The target is a NUDIX domain-containing protein from Puniceicoccales, possibly a single domain of it.

Target sequence: MKSVRSAARALIIQDGKLLTIEMQRGNEPVFYILPGGGQVHGETLEATLKRECLEEIGIAPVMGPIAYVREYIGRNHTFKEAHKDFHQIEVVFRCSLPNGETKVGIDMDKNQIGVRWIPLDELEQLDFFPAVLKEYINNGEVAIDREYLGDIN

Starting minibinder: SKSYKYDFDNEQELSNIFLYIVLKTDQKMLNGEGDFSEATFKFVEKYKDKFSVDVEEGKEYLQSLSKEDLRALLKFLGMQDEIIDQLVEYLK

The predicted pose of the binder on its target:
Amino acid sequence: MKSVRSAARALIIQDGKLLTIEMQRGNEPVFYILPGGGQVHGETLEATLKRECLEEIGIAPVMGPIAYVREYIGRNHTFKEAHKDFHQIEVVFRCSLPNGETKVGIDMDKNQIGVRWIPLDELEQLDFFPAVLKEYINNGEVAIDREYLGDIN
Amino acid sequence: SKSYKYDFDNEQELSNIFLYIVLKTDQKMLNGEGDFSEATFKFVEKYKDKFSVDVEEGKEYLQSLSKEDLRALLKFLGMQDEIIDQLVEYLK
């Protein structure tokens, strides 16, 4: 039986740069996503985000308000037949890092090949997901005008 | 780089490792995996909703475990062997 999953992600923008996780599946092109990941049973979204960020960037960020909520319905997007049965609700929190510091993640996903601060004005040139977020970049910030963005990638 | 070297004299880095231990242990407890002492349960309950762990309290808790039990716990939580070795050496 197919299920809907939930996830928490961190939107971290400091000095006009977005913190991203650099990903590569096998020999496919490199792409970038926000830090975070899937909620496990019994976690709050806040606990999920802390755990995932410790795994990926070695630090639990200072959490702020929700920036937006989106869904990812895999069959509607370009990432592979393997995602066609995947459906996830993602709650994205604005977060910050003291001094902009990250560490080597404690338990990094096999497909994670780096952690990267990307200038917002360079994001258009890169495979960042969800790509719709690029539409909200304005003058070194991300300004989202509604809380729920629907099924986007 | 291949090296997973944390600076255990840095309170924030140590607190982050202790918080990770708290959160992963809570995850195991919620999934019904493993057997945990009342001391472990109390430590996890105190910190699972926090953004940091008091490093002296975290040291006290982890040092209360035998070296063998500490290694077993960290391995059970999925920590990489290099980090386990460094943390055990630091605490013991």

The structures and binding effects described here may be plausible, but all are computed and none is measured.

What does Y4L+L23I do to the starting design? It makes a better predicted binder. The starting design has no reliable placement on the target, whereas the variant settles with I23, in the binder's first helix, against target K50 and R51. The long stems of lysine and arginine offer a nonpolar surface that can suit isoleucine. Binder L4, in a loop, only grazes target V104 and G105. Neither mutation is tested alone, so the pair shares the credit and is carried forward as the incumbent, the best design so far.

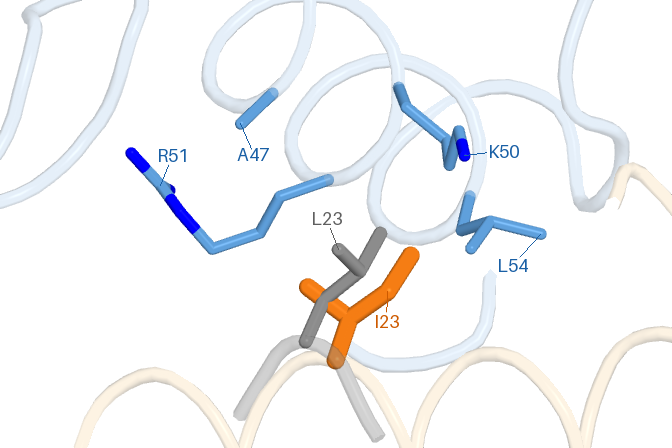
L23I is shown with the old side chain in gray, the new one in orange, and target A47, K50, R51 and L54 in blue. Here and below, any dashes link polar atoms that lie close in one sampled model; a bond that most other predictions lack is treated as absent in the text.

How does Y6E+Q12M compare with this incumbent? It is predicted to destabilize the complex severely, and is dropped. In the incumbent, binder loop residue Y6 rests on target V104, while Q12 in the first helix just brushes target I59 and E101. The variant cannot be placed with confidence. Trading an aromatic ring for a charge beside a valine is a plausible cause, though the methionine may contribute.

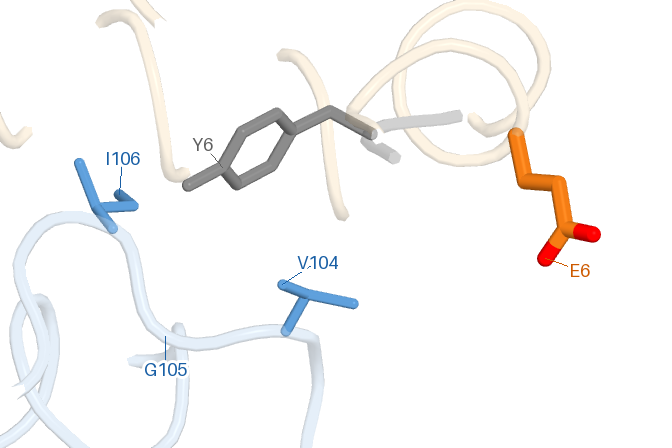
Y6E is shown near target V104, G105 and I106, with the variant laid onto the earlier design's pose.

What comes of K50S+I83Q in the binder? Predicted binding is reduced, so the incumbent stays. The binder's K50, in a loop, makes a backbone hydrogen bond to the target's own K50, and I83 in the binder's fifth helix lies against target I106. With both replaced, the binding mode becomes uncertain. Polar glutamine probably makes a poor partner for I106, but its effect cannot be separated from the serine's.

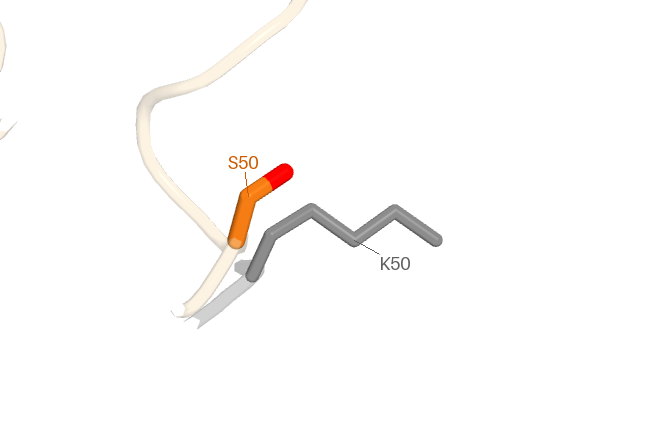
K50S is shown in the binder, with no target residue close enough to be drawn.

What is the effect of N16D? The result is a predicted loss, and the mutation is not kept. Binder N16, in the first helix, sits against target L54 and I59 and hydrogen-bonds to the backbone of target G58. The variant has no dependable pose. Aspartate is nearly the same shape as asparagine, but it is charged and its side chain cannot donate a hydrogen bond, which may matter beside backbone atoms and nonpolar residues.

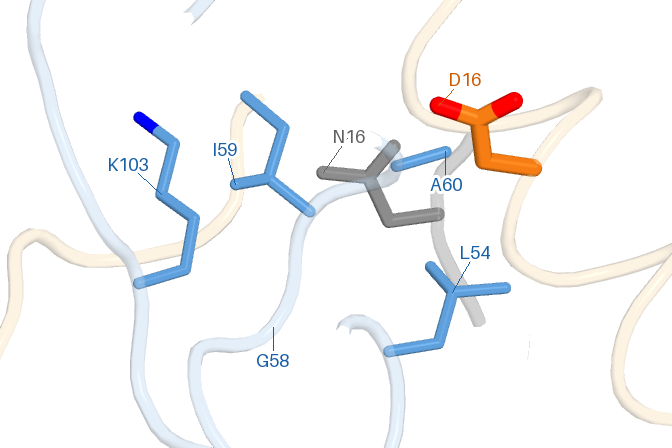
N16D is shown among target L54, G58, I59, A60 and K103.

How does F51M fare? It brings a large predicted gain. In this binder loop, F51 leans on target K50, whereas M51 reaches target A60, and binder L19 now also meets target K50. A slimmer, more flexible side chain may let the loop and first helix sit more comfortably, although these modest changes do not fully explain so large an effect. M51 joins L4 and I23 in the new incumbent.

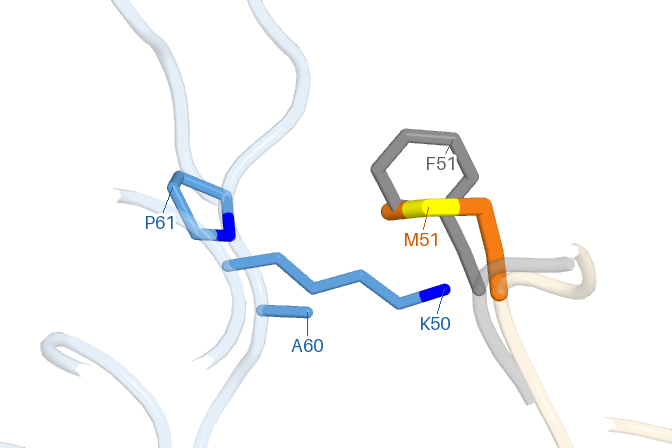
F51M is shown beside target K50, A60 and P61.

What happens with Q12L+K24Y? The variant is a much poorer predicted binder and is set aside. Binder Q12 now has only a glancing contact with target N99. Binder K24, further along the first helix, lies against target R51 and forms salt bridges with target E55 and D107. No credible pose remains after the change. Tyrosine cannot supply the positive charge that suits these acidic residues, so K24Y is the likelier cause, though it is not isolated.

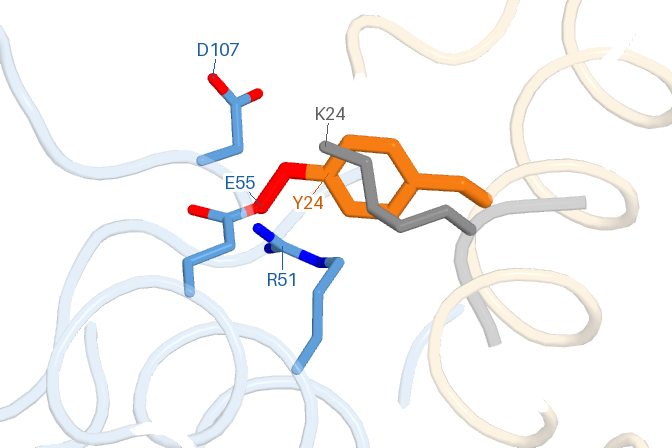
K24Y is shown with target R51, E55 and D107.

What does N16D do now that the binder carries M51? It is predicted to be damaging, and N16 stays. This time the variant has a pose to inspect. Binder D16 gives up asparagine's hydrogen bond to the target G58 backbone and its contact with I59, instead forming a salt bridge with target K50 and touching L54 and A60.

The neighbors rearrange too. Binder I17 leaves target I106, and binder L19 leaves target L54. Binder Y20 moves its hydrogen bond from target D107 to E55 and meets R51, while binder Y6 meets target G58. The new salt bridge apparently does not repay what is lost, which fits a preference for a neutral amide here.

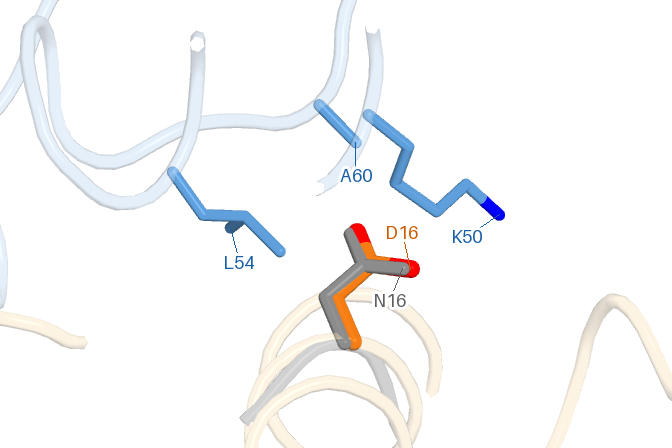
N16D is shown near target K50, L54 and A60, with the old binder laid onto the new pose.

What follows from E13K? Predicted binding falls sharply, and the incumbent is retained. Binder E13, in the first helix, lies along target K103 and forms a salt bridge with it, but is also close to the like-charged target E101. Lysine could in principle pair with E101, yet the variant finds no convincing placement. This suggests that the attraction to K103 matters more than the repulsion from E101.

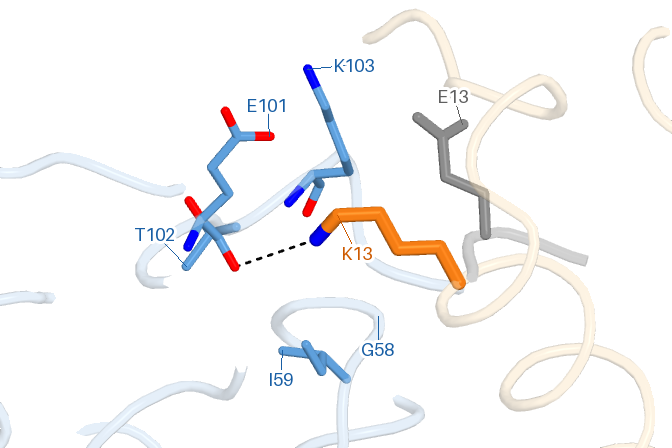
E13K is shown with target G58, I59, E101, T102 and K103.

Where does M79F leave the design? It causes a large predicted loss and is discarded. At this binder loop position, methionine and phenylalanine both touch target I106, so the visible differences lie elsewhere. Binder Y6 loses target K103 and gains I106, binder N16 trades target I59 for L54, and binder L19 loses target K50. The rigid ring may nudge the binder out of its preferred fit, even while keeping the local contact.

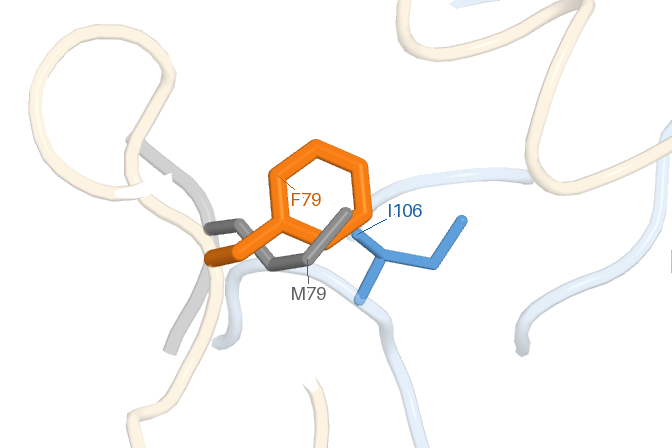
M79F is shown next to target I106.

What does the trial of Y6L show? The mutation is predicted to be highly damaging, so Y6 remains. The binder's tyrosine covers target K103 and V104 and hydrogen-bonds to the V104 backbone, whereas leucine holds no lasting contact with the target. Binder Q80 also loses its hydrogen bonds to the backbone of target G105 and I106, and binder K24 loses its salt bridge with target D107.

New contacts from binder N16 to target L54 and from binder Y20 to target E55 do not compensate. Tyrosine's reach and hydrogen bonding seem to help secure this whole target loop, and a shorter, purely nonpolar side chain cannot stand in.

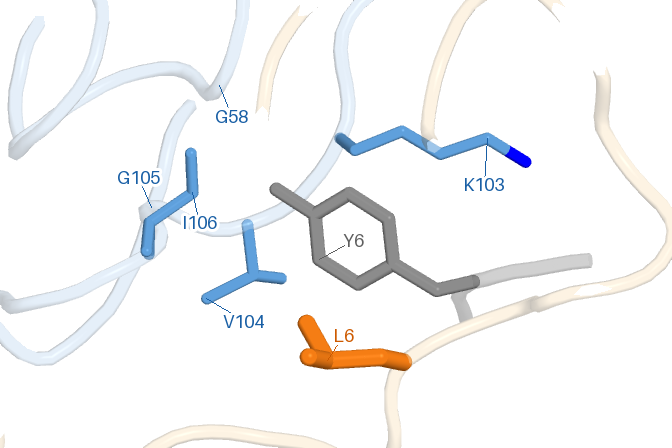
Y6L is shown with target G58, K103, V104, G105 and I106.

How does the design respond to Y6F+K24F? It becomes a far poorer predicted binder, and neither mutation is kept. Phenylalanine preserves the ring of binder Y6 but removes the hydroxyl that probably bonds to the target V104 backbone. At binder position 24 it removes the charge that pairs with target E55 and D107. The variant's position on the target is unresolved. The result fits the earlier trials at both sites, but cannot show how much the hydroxyl alone is worth.

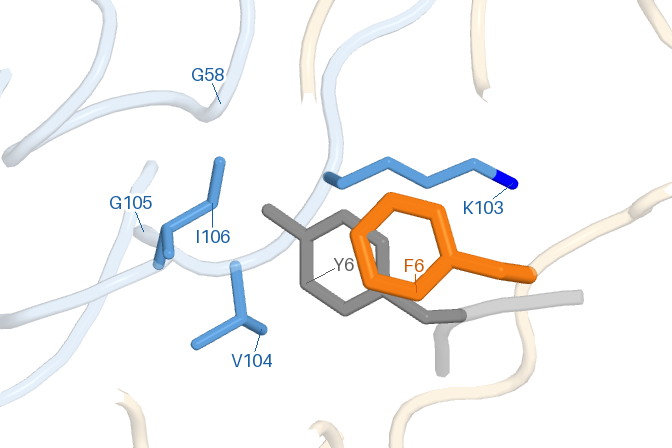
Y6F is shown alongside target G58, K103, V104, G105 and I106.

What about N16D+Q80N? The pair is predicted to destabilize the complex greatly and is rejected. Binder Q80, in a loop, hydrogen-bonds to the target G105 backbone, while its own backbone bonds to that of target I106. N80 keeps these bonds and adds another to the I106 backbone, but the pose shifts. Binder D16 touches target L54 without the bond to G58, binder I17 parts from target I106, and binder L19 parts from target K50 and L54.

Binder Y6 and Y20 gain the same contacts as with N16D alone. Since that mutation by itself costs less in this incumbent, Q80N probably adds to the damage, perhaps because the shorter amide makes its bonds at the expense of packing elsewhere.

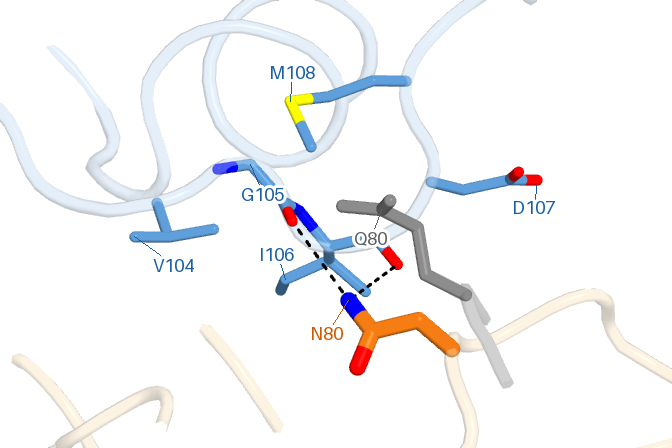
Q80N is shown against target V104, G105, I106, D107 and M108.

What results from E13R+I83V? Predicted binding is greatly reduced, and the incumbent stands. Arginine reverses the charge with which binder E13 pairs with target K103, while valine shortens the binder side chain that rests on target I106. No trustworthy pose emerges. The earlier E13K result suggests that charge reversal could be enough, so this trial says little about valine at position 83.

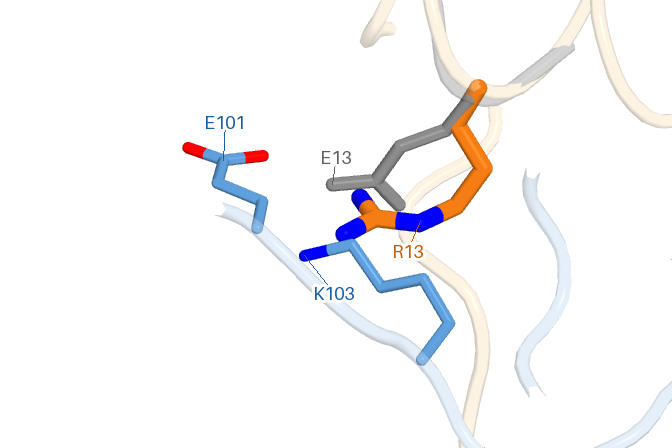
E13R is shown near target E101 and K103, with the variant laid onto the earlier design's pose.

How does Q12H+Q80K turn out? It gives a steep predicted loss and is not adopted. Binder position 12 goes from a faint touch on target N99 to no persistent contact. Binder K80 lies against target D107 without forming a salt bridge, and the hydrogen bonds to the backbone of target G105 and I106 disappear. Binder K24 also loses its pairing with D107, and binder N16 loses target I59. The missing backbone bonds are a likely cause, although the histidine's share is unknown.

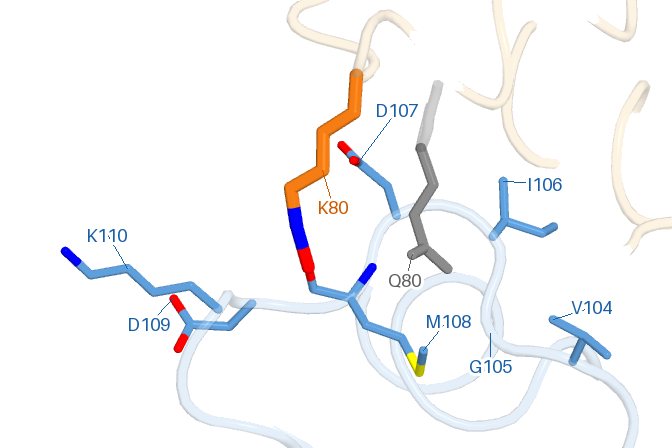
Q80K is shown with the target stretch from V104 to K110, including G105, I106 and D107.

What does L4Y+L19F do? It is predicted to be strongly advantageous and becomes the incumbent. Binder position 4 returns to its original tyrosine, which rests on target E101 where leucine only skims V104. In the first helix, binder F19 keeps leucine's contacts with target K50 and L54 and extends to A47.

The pose shifts as well. Binder N16 leaves target I59, hydrogen-bonds to target K50 and meets L54, while binder Y20 lets go of target D107 and lies against R51. The broader ring at position 19 plausibly covers more of the target helix's nonpolar face, but the gain belongs to the pair.

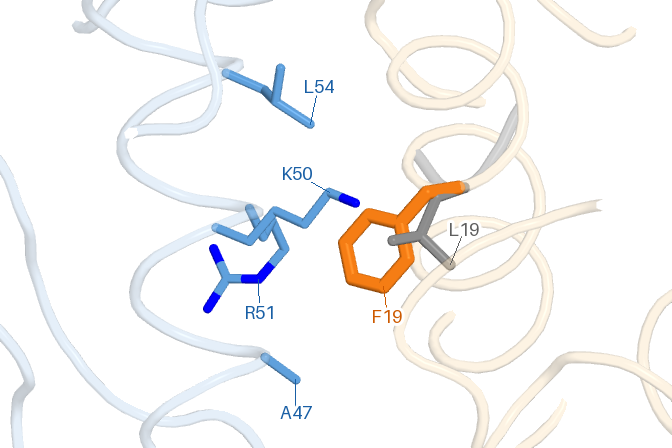
L19F is shown with target A47, K50, R51 and L54, with the old binder laid onto the new pose.

The best design overall differs from the start by L19F+L23I+F51M. It is a far better predicted binder, with a confidently modelled interface.

Final sequence: SKSYKYDFDNEQELSNIFFYIVIKTDQKMLNGEGDFSEATFKFVEKYKDKMSVDVEEGKEYLQSLSKEDLRALLKFLGMQDEIIDQLVEYLK

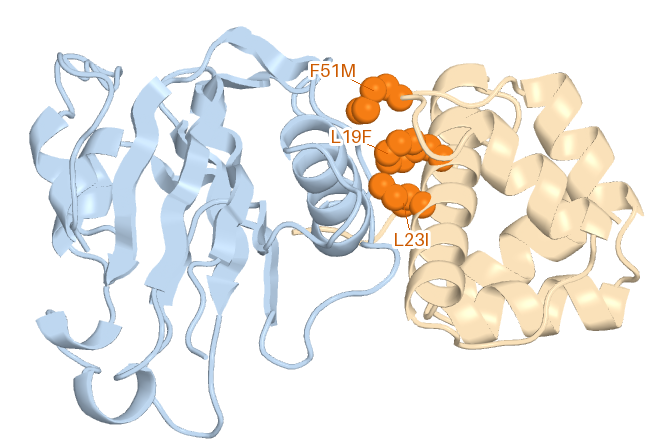
The whole final complex is shown with the target in pale blue, the binder in pale orange, and the side chains that differ from the start as orange spheres.

The predictions favor a binder that engages both the target helix from E46 to E55 and the target loop from E101 to I106. Against the helix, they favor aromatic rings at binder F19 and Y20, which together cover target A47, K50, R51 and L54, along with nonpolar I23 beside target E43 and R51 and flexible M51 over target E46, A47 and K50. Polar partners complete this side: neutral N16 bonds to target K50, Y20 bonds to target E55, positive K24 pairs with E55, and Q27 bonds to target E43.

Along the loop, they favor tyrosine at binder position 6 for target K103 and V104, negative E13 for target K103, and Q80 for the backbone of target G105 and I106. Binder Y4 rests on target E101, while nonpolar I17, M79 and I83 gather around target I106.

The changes to avoid, on the evidence of single mutations, are aspartate at binder position 16, a positive charge at 13, leucine at 6 and phenylalanine at 79. Paired mutations also argue, less firmly, against aromatics at 24, replacing Q80, and a polar residue at 83. An extra salt bridge or hydrogen bond is no guarantee of a predicted gain when the surrounding packing is lost.